The target is the T2SS substrate NttA domain-containing protein: MKNIIFTTLLLASVSIQAQEVSKEQWVAGMKTALPAHFCQQAQYFRQCFNVTAIECEEVAASTTRICLNELNSQIPITLVQPRDGTMWGSKVGACAGTAYETSLIRKRIANDKCNNISNWQ
The binder is a nanobody, and its starting sequence is: QVQLVESGGGLVQAGGSLRLSCAASGSSFIAFEEGWYRQAPGKQRELVATIDLPGFRNYADSVKGRFTISRDNAKNTVYLQMNSLKPEDTAVYYCRHDKIVIRRQYKYWGQGTQVTVSS

Predicted starting complex, target first:
Amino acid sequence: MKNIIFTTLLLASVSIQAQEVSKEQWVAGMKTALPAHFCQQAQYFRQCFNVTAIECEEVAASTTRICLNELNSQIPITLVQPRDGTMWGSKVGACAGTAYETSLIRKRIANDKCNNISNWQ
Amino acid sequence: QVQLVESGGGLVQAGGSLRLSCAASGSSFIAFEEGWYRQAPGKQRELVATIDLPGFRNYADSVKGRFTISRDNAKNTVYLQMNSLKPEDTAVYYCRHDKIVIRRQYKYWGQGTQVTVSS
């Protein structure tokens, strides 16, 4: 009687799958991270507006929430890193930055540092 | 001007560990993505690890489970912890930040730090 040995070939699967993040987790993280970054002491949004850190963060949190809501239907249900985090982070950041400046136009500080974009590049 | 300063490279035996640091200095910035890239002699620069603004991380398959990216926002510093190093990890490692200032995006690179892993 011949014994048939089935050799199972274990293929080493190479994972090509990029790290994925749910939209819910990513949006929740952005609501905290973006205002905190906007309002770091060295930032344009802190130094070029007559605001305290608390005032800066309150406005930046409001504009972040508004911009996340406005972009909600465009943000993918699953974000594929790094491309989606970079792309959507920059879109939300640009929206929130514009809204921040508009909200605080009367508090804008006009001096040589703030009026020269090269100081903030 | 924003400047990125890498440190922590060096010579290490295979199986060893190194921790790279990338400190950002200069006026101000919002980094939407921070990352580490590497370039071995005669090869193209390749992605190693990234961390986005909310803190979600991504790794090249060749380093998953061995390398960890992390960030200290208070110090404007990004780290790459490299464990279980292999000779194939020998490269110049570069820090990169994707930044937005007002409404414009900017990309910044550090000068690079050499990592050499001996067998």
Every structure here is modelled, and each change in binding is a prediction, not a measurement.

Round 1 makes two mutations to the starting design, which serves as the first current lead: Ile100Met and Tyr106Ser, both in the third binding loop (CDR3). The pair is predicted to be harmless but no improvement, so the current lead stays. Ile100 rests against the target's Ala94, and Met100 reaches both Gly93 and Ala94. Tyr106 hydrogen-bonds to the target's Gln121 and packs against it, while Ser106 has no steady contact with the target. One plausible reading is that the flexible, nonpolar methionine makes up for what the short serine gives away, but the two mutations are not tested apart.

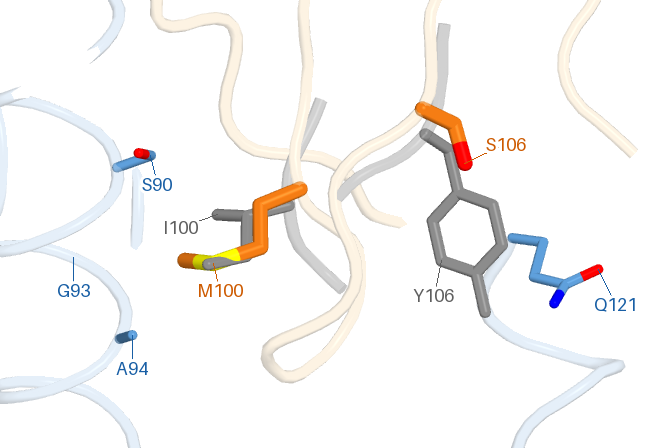
Ile100Met and Tyr106Ser, with the old side chains in gray, the new ones in orange and the target's Ser90, Gly93, Ala94 and Gln121 in blue. These views use one predicted model apiece and draw its polar contacts as dashes; the text counts only contacts that most of the models share.

Round 2 starts again from that same lead and combines Asn58Thr, in the second loop (CDR2), with Val101Phe, in CDR3. The double mutant is predicted to bind more tightly and becomes the current lead. Asn58 makes hydrogen bonds to the target's Gln19 through both its backbone and its side chain, and it touches Gln19 and Gln81. Thr58 gives up those hydrogen bonds and sits against Gln81 and Pro82. At position 101, valine leans on the target's Trp120, while phenylalanine packs on Ile117. The larger, greasier Phe101 probably suits this nonpolar patch, although the gain belongs to the pair and can't be divided between them.

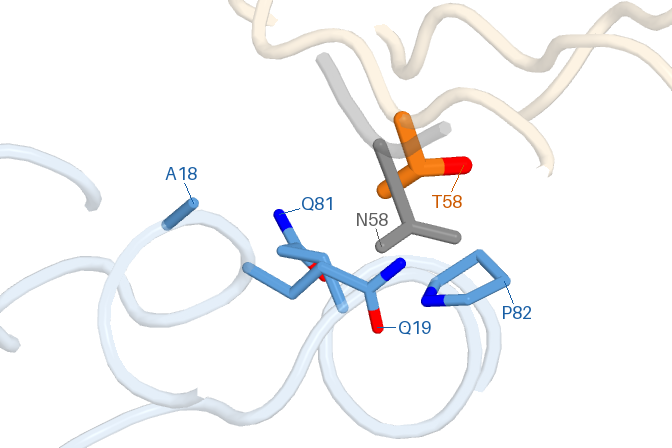
Asn58Thr beside the target's Ala18, Gln19, Gln81 and Pro82.

Round 3 tests a single mutation in the first loop (CDR1), Phe32Ile. It ranks better than the current lead and replaces it. Both side chains press on the same three target residues, Thr86, Gly89 and Ser90, so the list of neighbors doesn't explain the gain. The binder's Gln105 even loses a hydrogen bond to Ser90, while the backbone of Phe29 picks up one to Gln43. Perhaps the more compact isoleucine is simply a better match for a surface made of small residues.

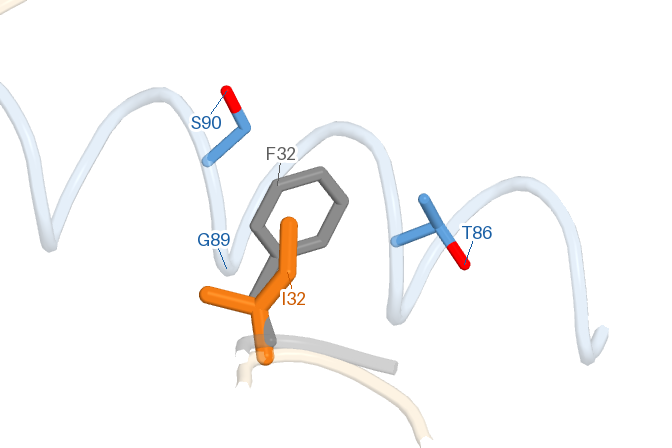
Phe32Ile over the target's Thr86, Gly89 and Ser90.

Round 4 changes another phenylalanine, this time in CDR2: Phe56Ile. The variant is predicted to bind about as well as the current lead, which is kept. Phe56 packs on the target's Val21, Gln25 and Trp26. Ile56 keeps Val21, leaves the other two and touches Gln81 instead. Both side chains are nonpolar, and that shared character may be what this spot mainly asks for.

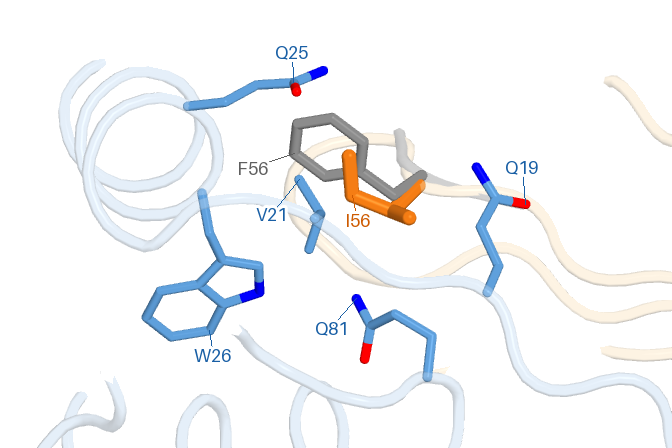
Phe56Ile near the target's Gln19, Val21, Gln25, Trp26 and Gln81.

Round 5 brings two mutations to CDR1, Phe29Trp and Ala31Val. Together they are predicted to be helpful, and the double mutant is the new current lead. Phe29 lies against the target's Trp120 and Gln121, whereas Trp29 packs on Tyr44, Phe45, Ala94 and Gly97, and its backbone pairs with that of Trp120. Ala31 makes only glancing contact with His37; Val31 packs on it, and its backbone hydrogen-bonds to it. There are losses too, since the binder's Val2 lets go of Gln121 and Glu33 trades a hydrogen bond to Thr86 for simple packing. Added nonpolar surface at both positions is a reasonable explanation, but this round doesn't show how much each contributes.

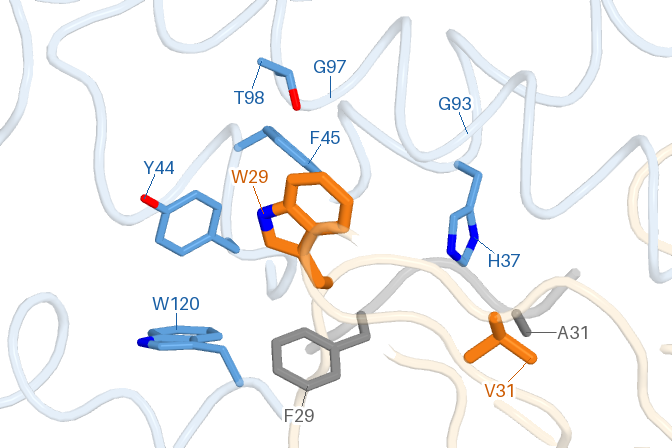
Phe29Trp and Ala31Val among the target's His37, Tyr44, Phe45, Gly93, Gly97, Thr98 and Trp120.

Round 6 returns position 29 to its earlier residue, Trp29Phe, while leaving Val31 in place. The mutation is expected to hurt binding, so the current lead stands. Phe29 still touches the target's Tyr44 and keeps the backbone pairing with Trp120, and it adds packing on Ile117 and Trp120 as well as a backbone hydrogen bond to Gln43. It no longer reaches Phe45, Ala94 or Gly97. With Val31 present, then, tryptophan is predicted to be the better of these two aromatics, though a mixed set of gains and losses doesn't clearly say why.

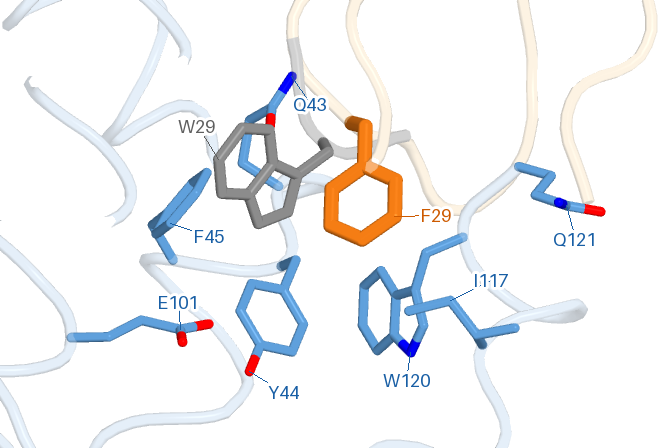
Trp29Phe with the target's Gln43, Tyr44, Phe45, Glu101, Ile117, Trp120 and Gln121.

Round 7 trims two CDR1 side chains at once, Ile30Val and Glu33Gly. The result ranks level with the current lead, which is retained. Ile30 packs on the target's Leu34, His37, Phe38, Phe45 and Gly93, and the shorter Val30 holds on to only His37 and Phe38. Glu33 packs on Thr86, and Gly33 has no steady contact at all. Valine keeps the nonpolar character of isoleucine, which may be why so much lost contact appears to cost so little, but one mutation could also be masking the other.

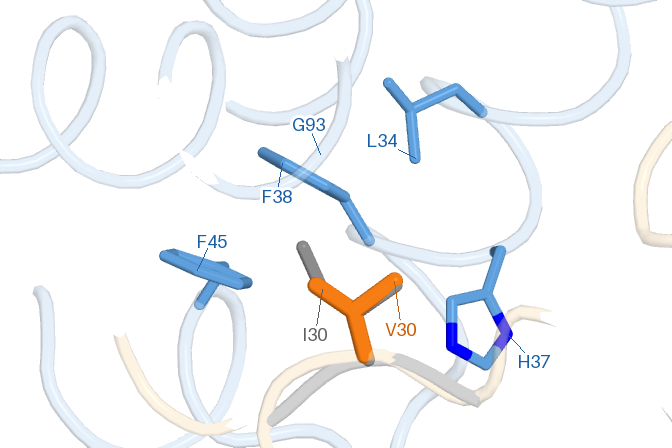
Ile30Val facing the target's Leu34, His37, Phe38, Phe45 and Gly93.

Round 8 pairs Glu33Phe in CDR1 with Leu53Glu in CDR2. This combination is predicted to bind more weakly than the current lead, and it is set aside. Phe33 keeps Thr86 and adds the target's Pro82. Glu53 stays beside Met30, Leu34 and His37, the same residues Leu53 packs on, and gains a hydrogen bond to His37. A likely reason is that a charged side chain sits uneasily where leucine meets the nonpolar Met30 and Leu34, and that the new hydrogen bond doesn't repay this. Phe33 may share the blame, as the two are not separated.

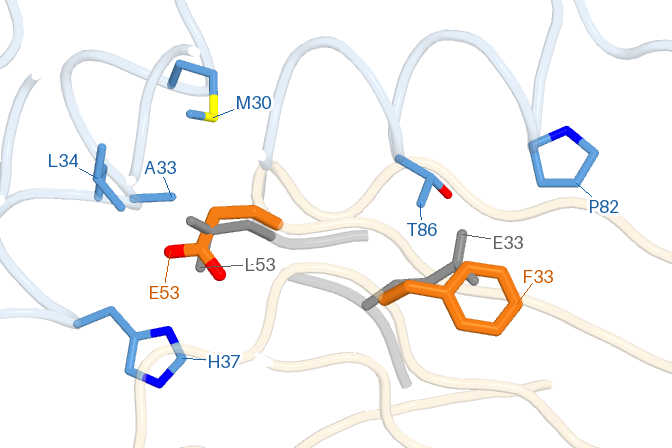
Leu53Glu and Glu33Phe near the target's Met30, Ala33, Leu34, His37, Pro82 and Thr86.

Round 9 revisits position 29 with Trp29Ile. The swap is predicted to be harmless, and the current lead doesn't change. Ile29 leaves the target's Tyr44, Phe45, Ala94 and Gly97 and packs on Trp120 and Gln121 instead. Its backbone keeps the pairing with Trp120 and adds a hydrogen bond to Gln43. An aromatic ring is therefore not essential here, as far as the predictions go. The contacts don't explain why isoleucine holds level when phenylalanine ranks lower.

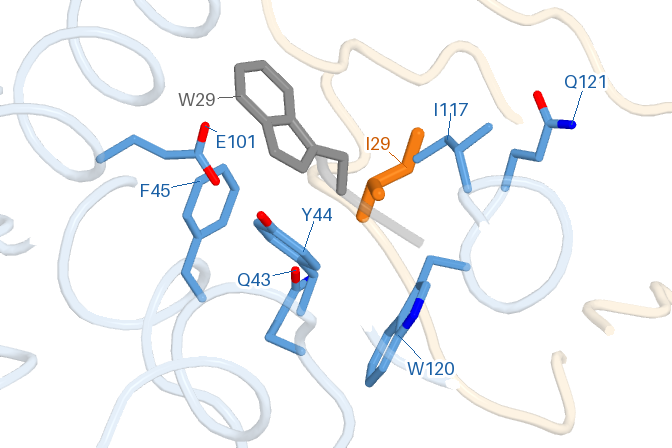
Trp29Ile with the target's Gln43, Tyr44, Phe45, Glu101, Ile117, Trp120 and Gln121.

Round 10 moves to CDR2 with Pro54Gln. It ranks worse than the current lead, which remains in place. Pro54 packs on the target's Trp26, Gly29 and Met30. Gln54 keeps all three, reaches Ala33 and adds a side-chain hydrogen bond to the backbone of Trp26. Elsewhere, the binder's Asp52 loses its own hydrogen bond to Trp26, and Ile30 drops its contact with Phe45. The new hydrogen bond may do little more than replace the lost one, while a polar, flexible side chain takes the place of a compact nonpolar one.

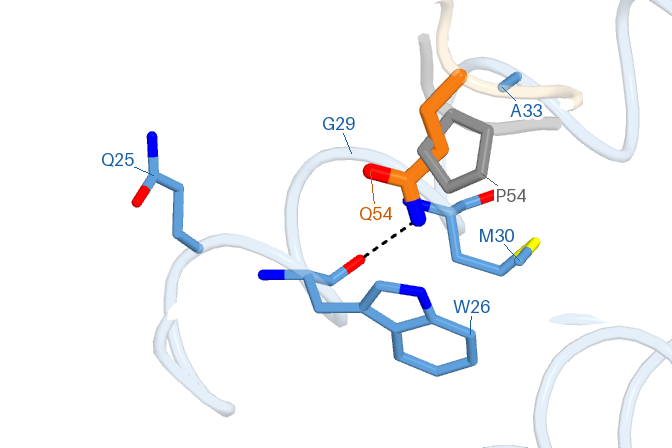
Pro54Gln beside the target's Gln25, Trp26, Gly29, Met30 and Ala33.

Round 11 introduces Ser28His and Ile32Ser, both in CDR1. The pair is predicted to be strongly harmful, and the current lead holds. Ser28 only grazes the target, while the backbone of His28 pairs with that of Tyr44. Ser32 packs on the same Thr86, Gly89 and Ser90 as Ile32 and gains a hydrogen bond to Ser90. Nearby, Trp29 loses Ala94 and Gly97. The drop may come partly from replacing a nonpolar side chain with a small polar one at position 32, but His28 can't be ruled out as a cause.

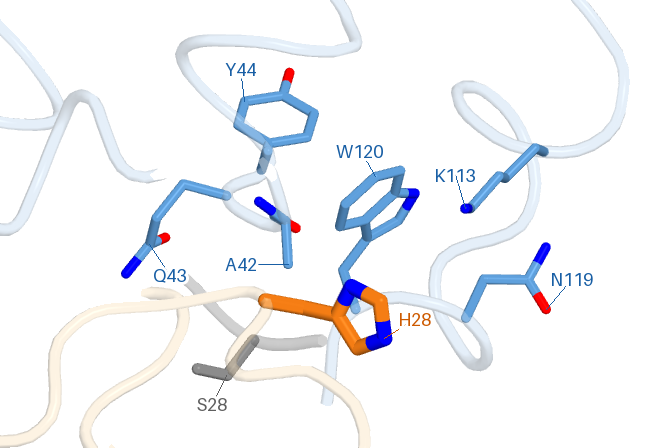
Ser28His near the target's Ala42, Gln43, Tyr44, Lys113, Asn119 and Trp120.

Round 12 joins Ser28Ala in CDR1 to Asp98Lys in CDR3. The double mutant is expected to bind less well than the current lead and is not carried forward. Ala28 makes the same slight contacts as Ser28, with the target's Gln43, Tyr44 and Trp120. Lys98 packs on Thr86, which Asp98 hardly meets, and this reverses the charge at that position. No contact is lost that would account for the decline, so its cause stays open.

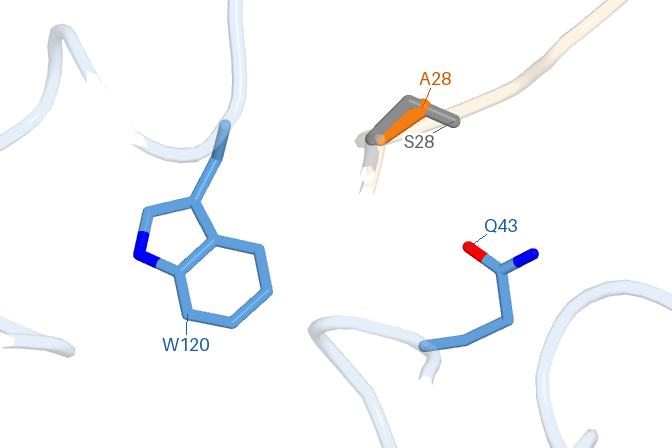
Ser28Ala with the target's Gln43 and Trp120.

Round 13 alters CDR3 twice, through Phe101Val and Tyr106Lys. Binding is predicted to be much weaker, and the current lead is kept. Phe101 packs on the target's Ile117, Trp120 and Gln121, but Val101 keeps only Gln121. Tyr106 loses both its hydrogen bond to Gln121 and its packing there, since Lys106 has no steady contact. The binder's Lys99 also gives up a hydrogen bond to the backbone of Gln121. Losing the large aromatic Phe101 from a nonpolar patch is a probable part of the harm, though the round can't weigh it against the change at 106.

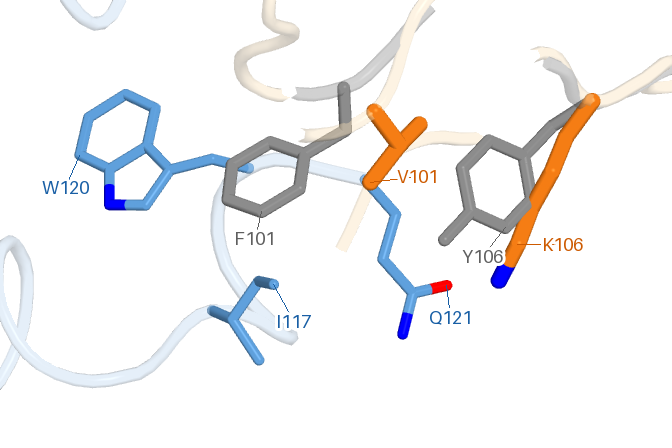
Phe101Val and Tyr106Lys near the target's Ile117, Trp120 and Gln121.

Round 14 combines Ile30Tyr in CDR1 with Leu53Gly in CDR2. The variant ranks far lower than the current lead, which stays. Tyr30 keeps most of isoleucine's neighbors, namely Leu34, His37, Phe38 and Gly93, but not Phe45. Gly53 has no side chain to offer, so the packing of Leu53 on the target's Met30, Leu34 and His37 is reduced to a light brush with Ala33 and His37. That missing nonpolar contact is a sensible suspect, with Tyr30 as a possible partner in the loss.

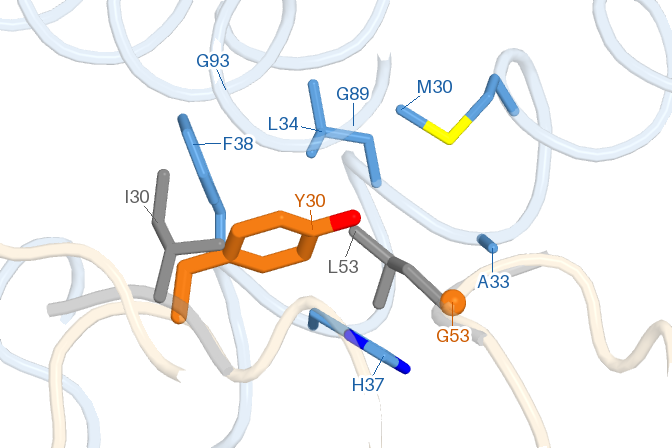
Ile30Tyr and Leu53Gly around the target's Met30, Ala33, Leu34, His37, Phe38, Gly89 and Gly93.

Round 15 makes one small cut in CDR3, Ile100Val. Even so, it is predicted to be harmful, and the current lead survives. Val100 touches the same target residues as Ile100: Ser90, Gly93 and Ala94. Around it, Trp29 shifts away from Ala94 and Gly97 and toward Trp120. Valine is slightly smaller than isoleucine, so it may fill this spot less fully.

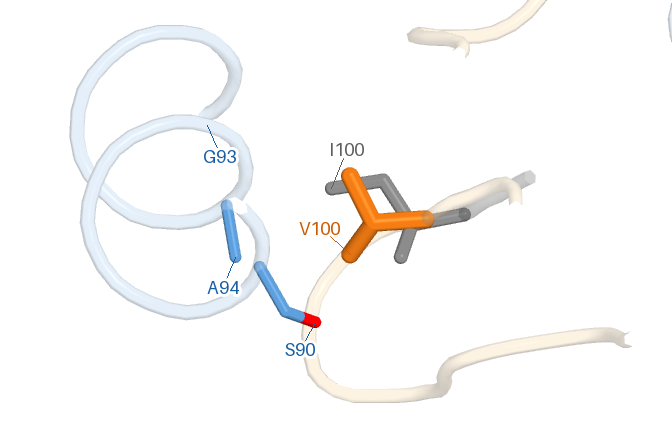
Ile100Val against the target's Ser90, Gly93 and Ala94.

Round 16 repeats Phe56Ile, now in a lead that carries Trp29 and Val31. The mutation again ranks about equal, and the current lead is unchanged. The contacts shift just as they do before: Ile56 keeps the target's Val21, leaves Gln25 and Trp26, and meets Gln81. The agreement suggests that tolerance for either nonpolar side chain doesn't depend on the CDR1 changes.

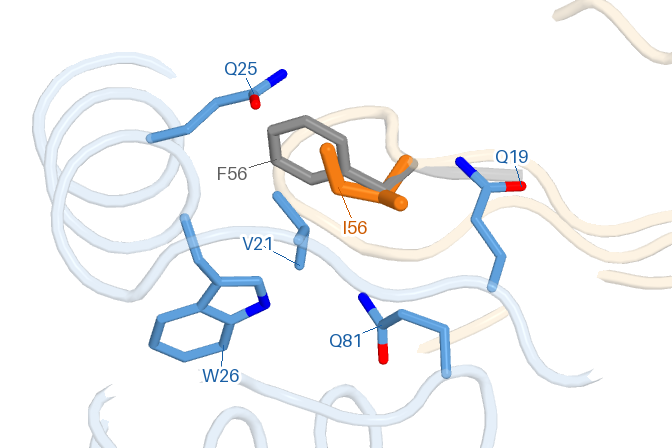
Phe56Ile in the later lead, with the target's Gln19, Val21, Gln25, Trp26 and Gln81.

Round 17 tries a larger nonpolar side chain in CDR2, Leu53Phe. It is predicted to hurt binding badly, and the current lead remains. Phe53 packs on the same Met30, Leu34 and His37 of the target as Leu53 does, so the loss doesn't show in the contacts. The aromatic ring is bulkier than leucine's side chain, and this snug spot may not accommodate it well.

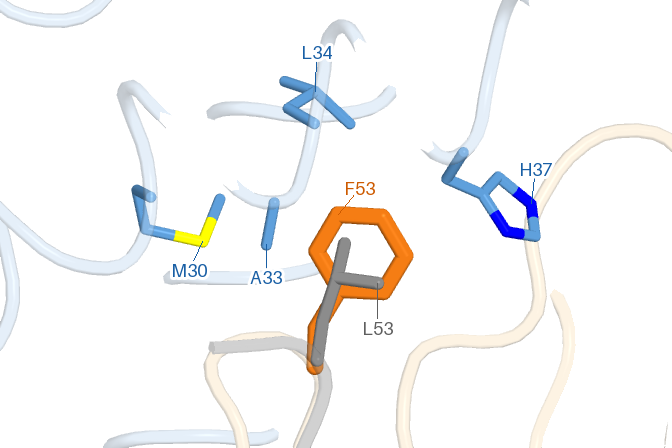
Leu53Phe among the target's Met30, Ala33, Leu34 and His37.

Round 18 places a polar residue at position 56, Phe56Thr. The change ranks worse than the current lead, which is not replaced. Thr56 packs on the target's Val21 and Gln81 and hydrogen-bonds to Gln81, leaving Gln25 and Trp26. Ile56 leaves those two as well without a predicted penalty, so their loss alone is a poor explanation. Threonine's smaller, more polar side chain is the likelier one.

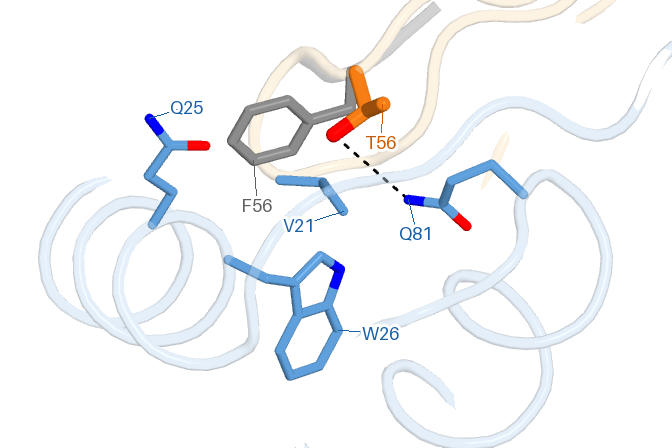
Phe56Thr near the target's Val21, Gln25, Trp26 and Gln81.

The best design overall is therefore the lead set in round 5. It carries Phe29Trp, Ala31Val, Phe32Ile, Asn58Thr and Val101Phe, and it is predicted to bind far more tightly than the starting design. Its sequence is: QVQLVESGGGLVQAGGSLRLSCAASGSSWIVIEEGWYRQAPGKQRELVATIDLPGFRTYADSVKGRFTISRDNAKNTVYLQMNSLKPEDTAVYYCRHDKIFIRRQYKYWGQGTQVTVSS

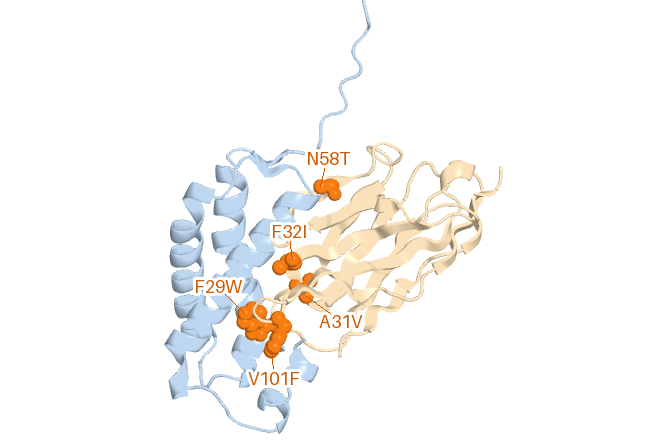
The whole modelled complex, with the target in pale blue, the binder in pale orange and the side chains that differ from the start as orange spheres.

What this target wants from a binder, as far as the predictions go, is well-fitted nonpolar side chains set against its helices. Leucine at 53 is the clearest case: phenylalanine alone is strongly disfavored, and glutamate and glycine both appear in pairs that rank lower. Position 32 favors isoleucine over phenylalanine, and serine there belongs to a pair that fares much worse. At 100, isoleucine is preferred to valine, while methionine is tolerated in an early pair. Position 56 accepts phenylalanine or isoleucine but not threonine, and 54 favors proline over glutamine.

Other lessons are less certain. Position 29 takes tryptophan or isoleucine ahead of phenylalanine once Val31 is present, for reasons the contacts leave unclear. Phenylalanine at 101, facing the target's Ile117 and Trp120, is supported by one pair that gains and another that loses when it is removed. Val31 and Thr58 arrive only in helpful pairs, and valine at 30 is tolerated alongside Gly33. The hydrogen bonds from Asp52 to the target's Trp26 and Gln81, and from Tyr108 to the backbone of Gln121, are present in the best model, but neither residue is ever mutated.

The predictions advise against putting polar or charged groups where the binder meets nonpolar surface, and against changing the size of a side chain that already fits. They also warn against counting hydrogen bonds: Gln54 and Thr56 each gain one and still rank lower.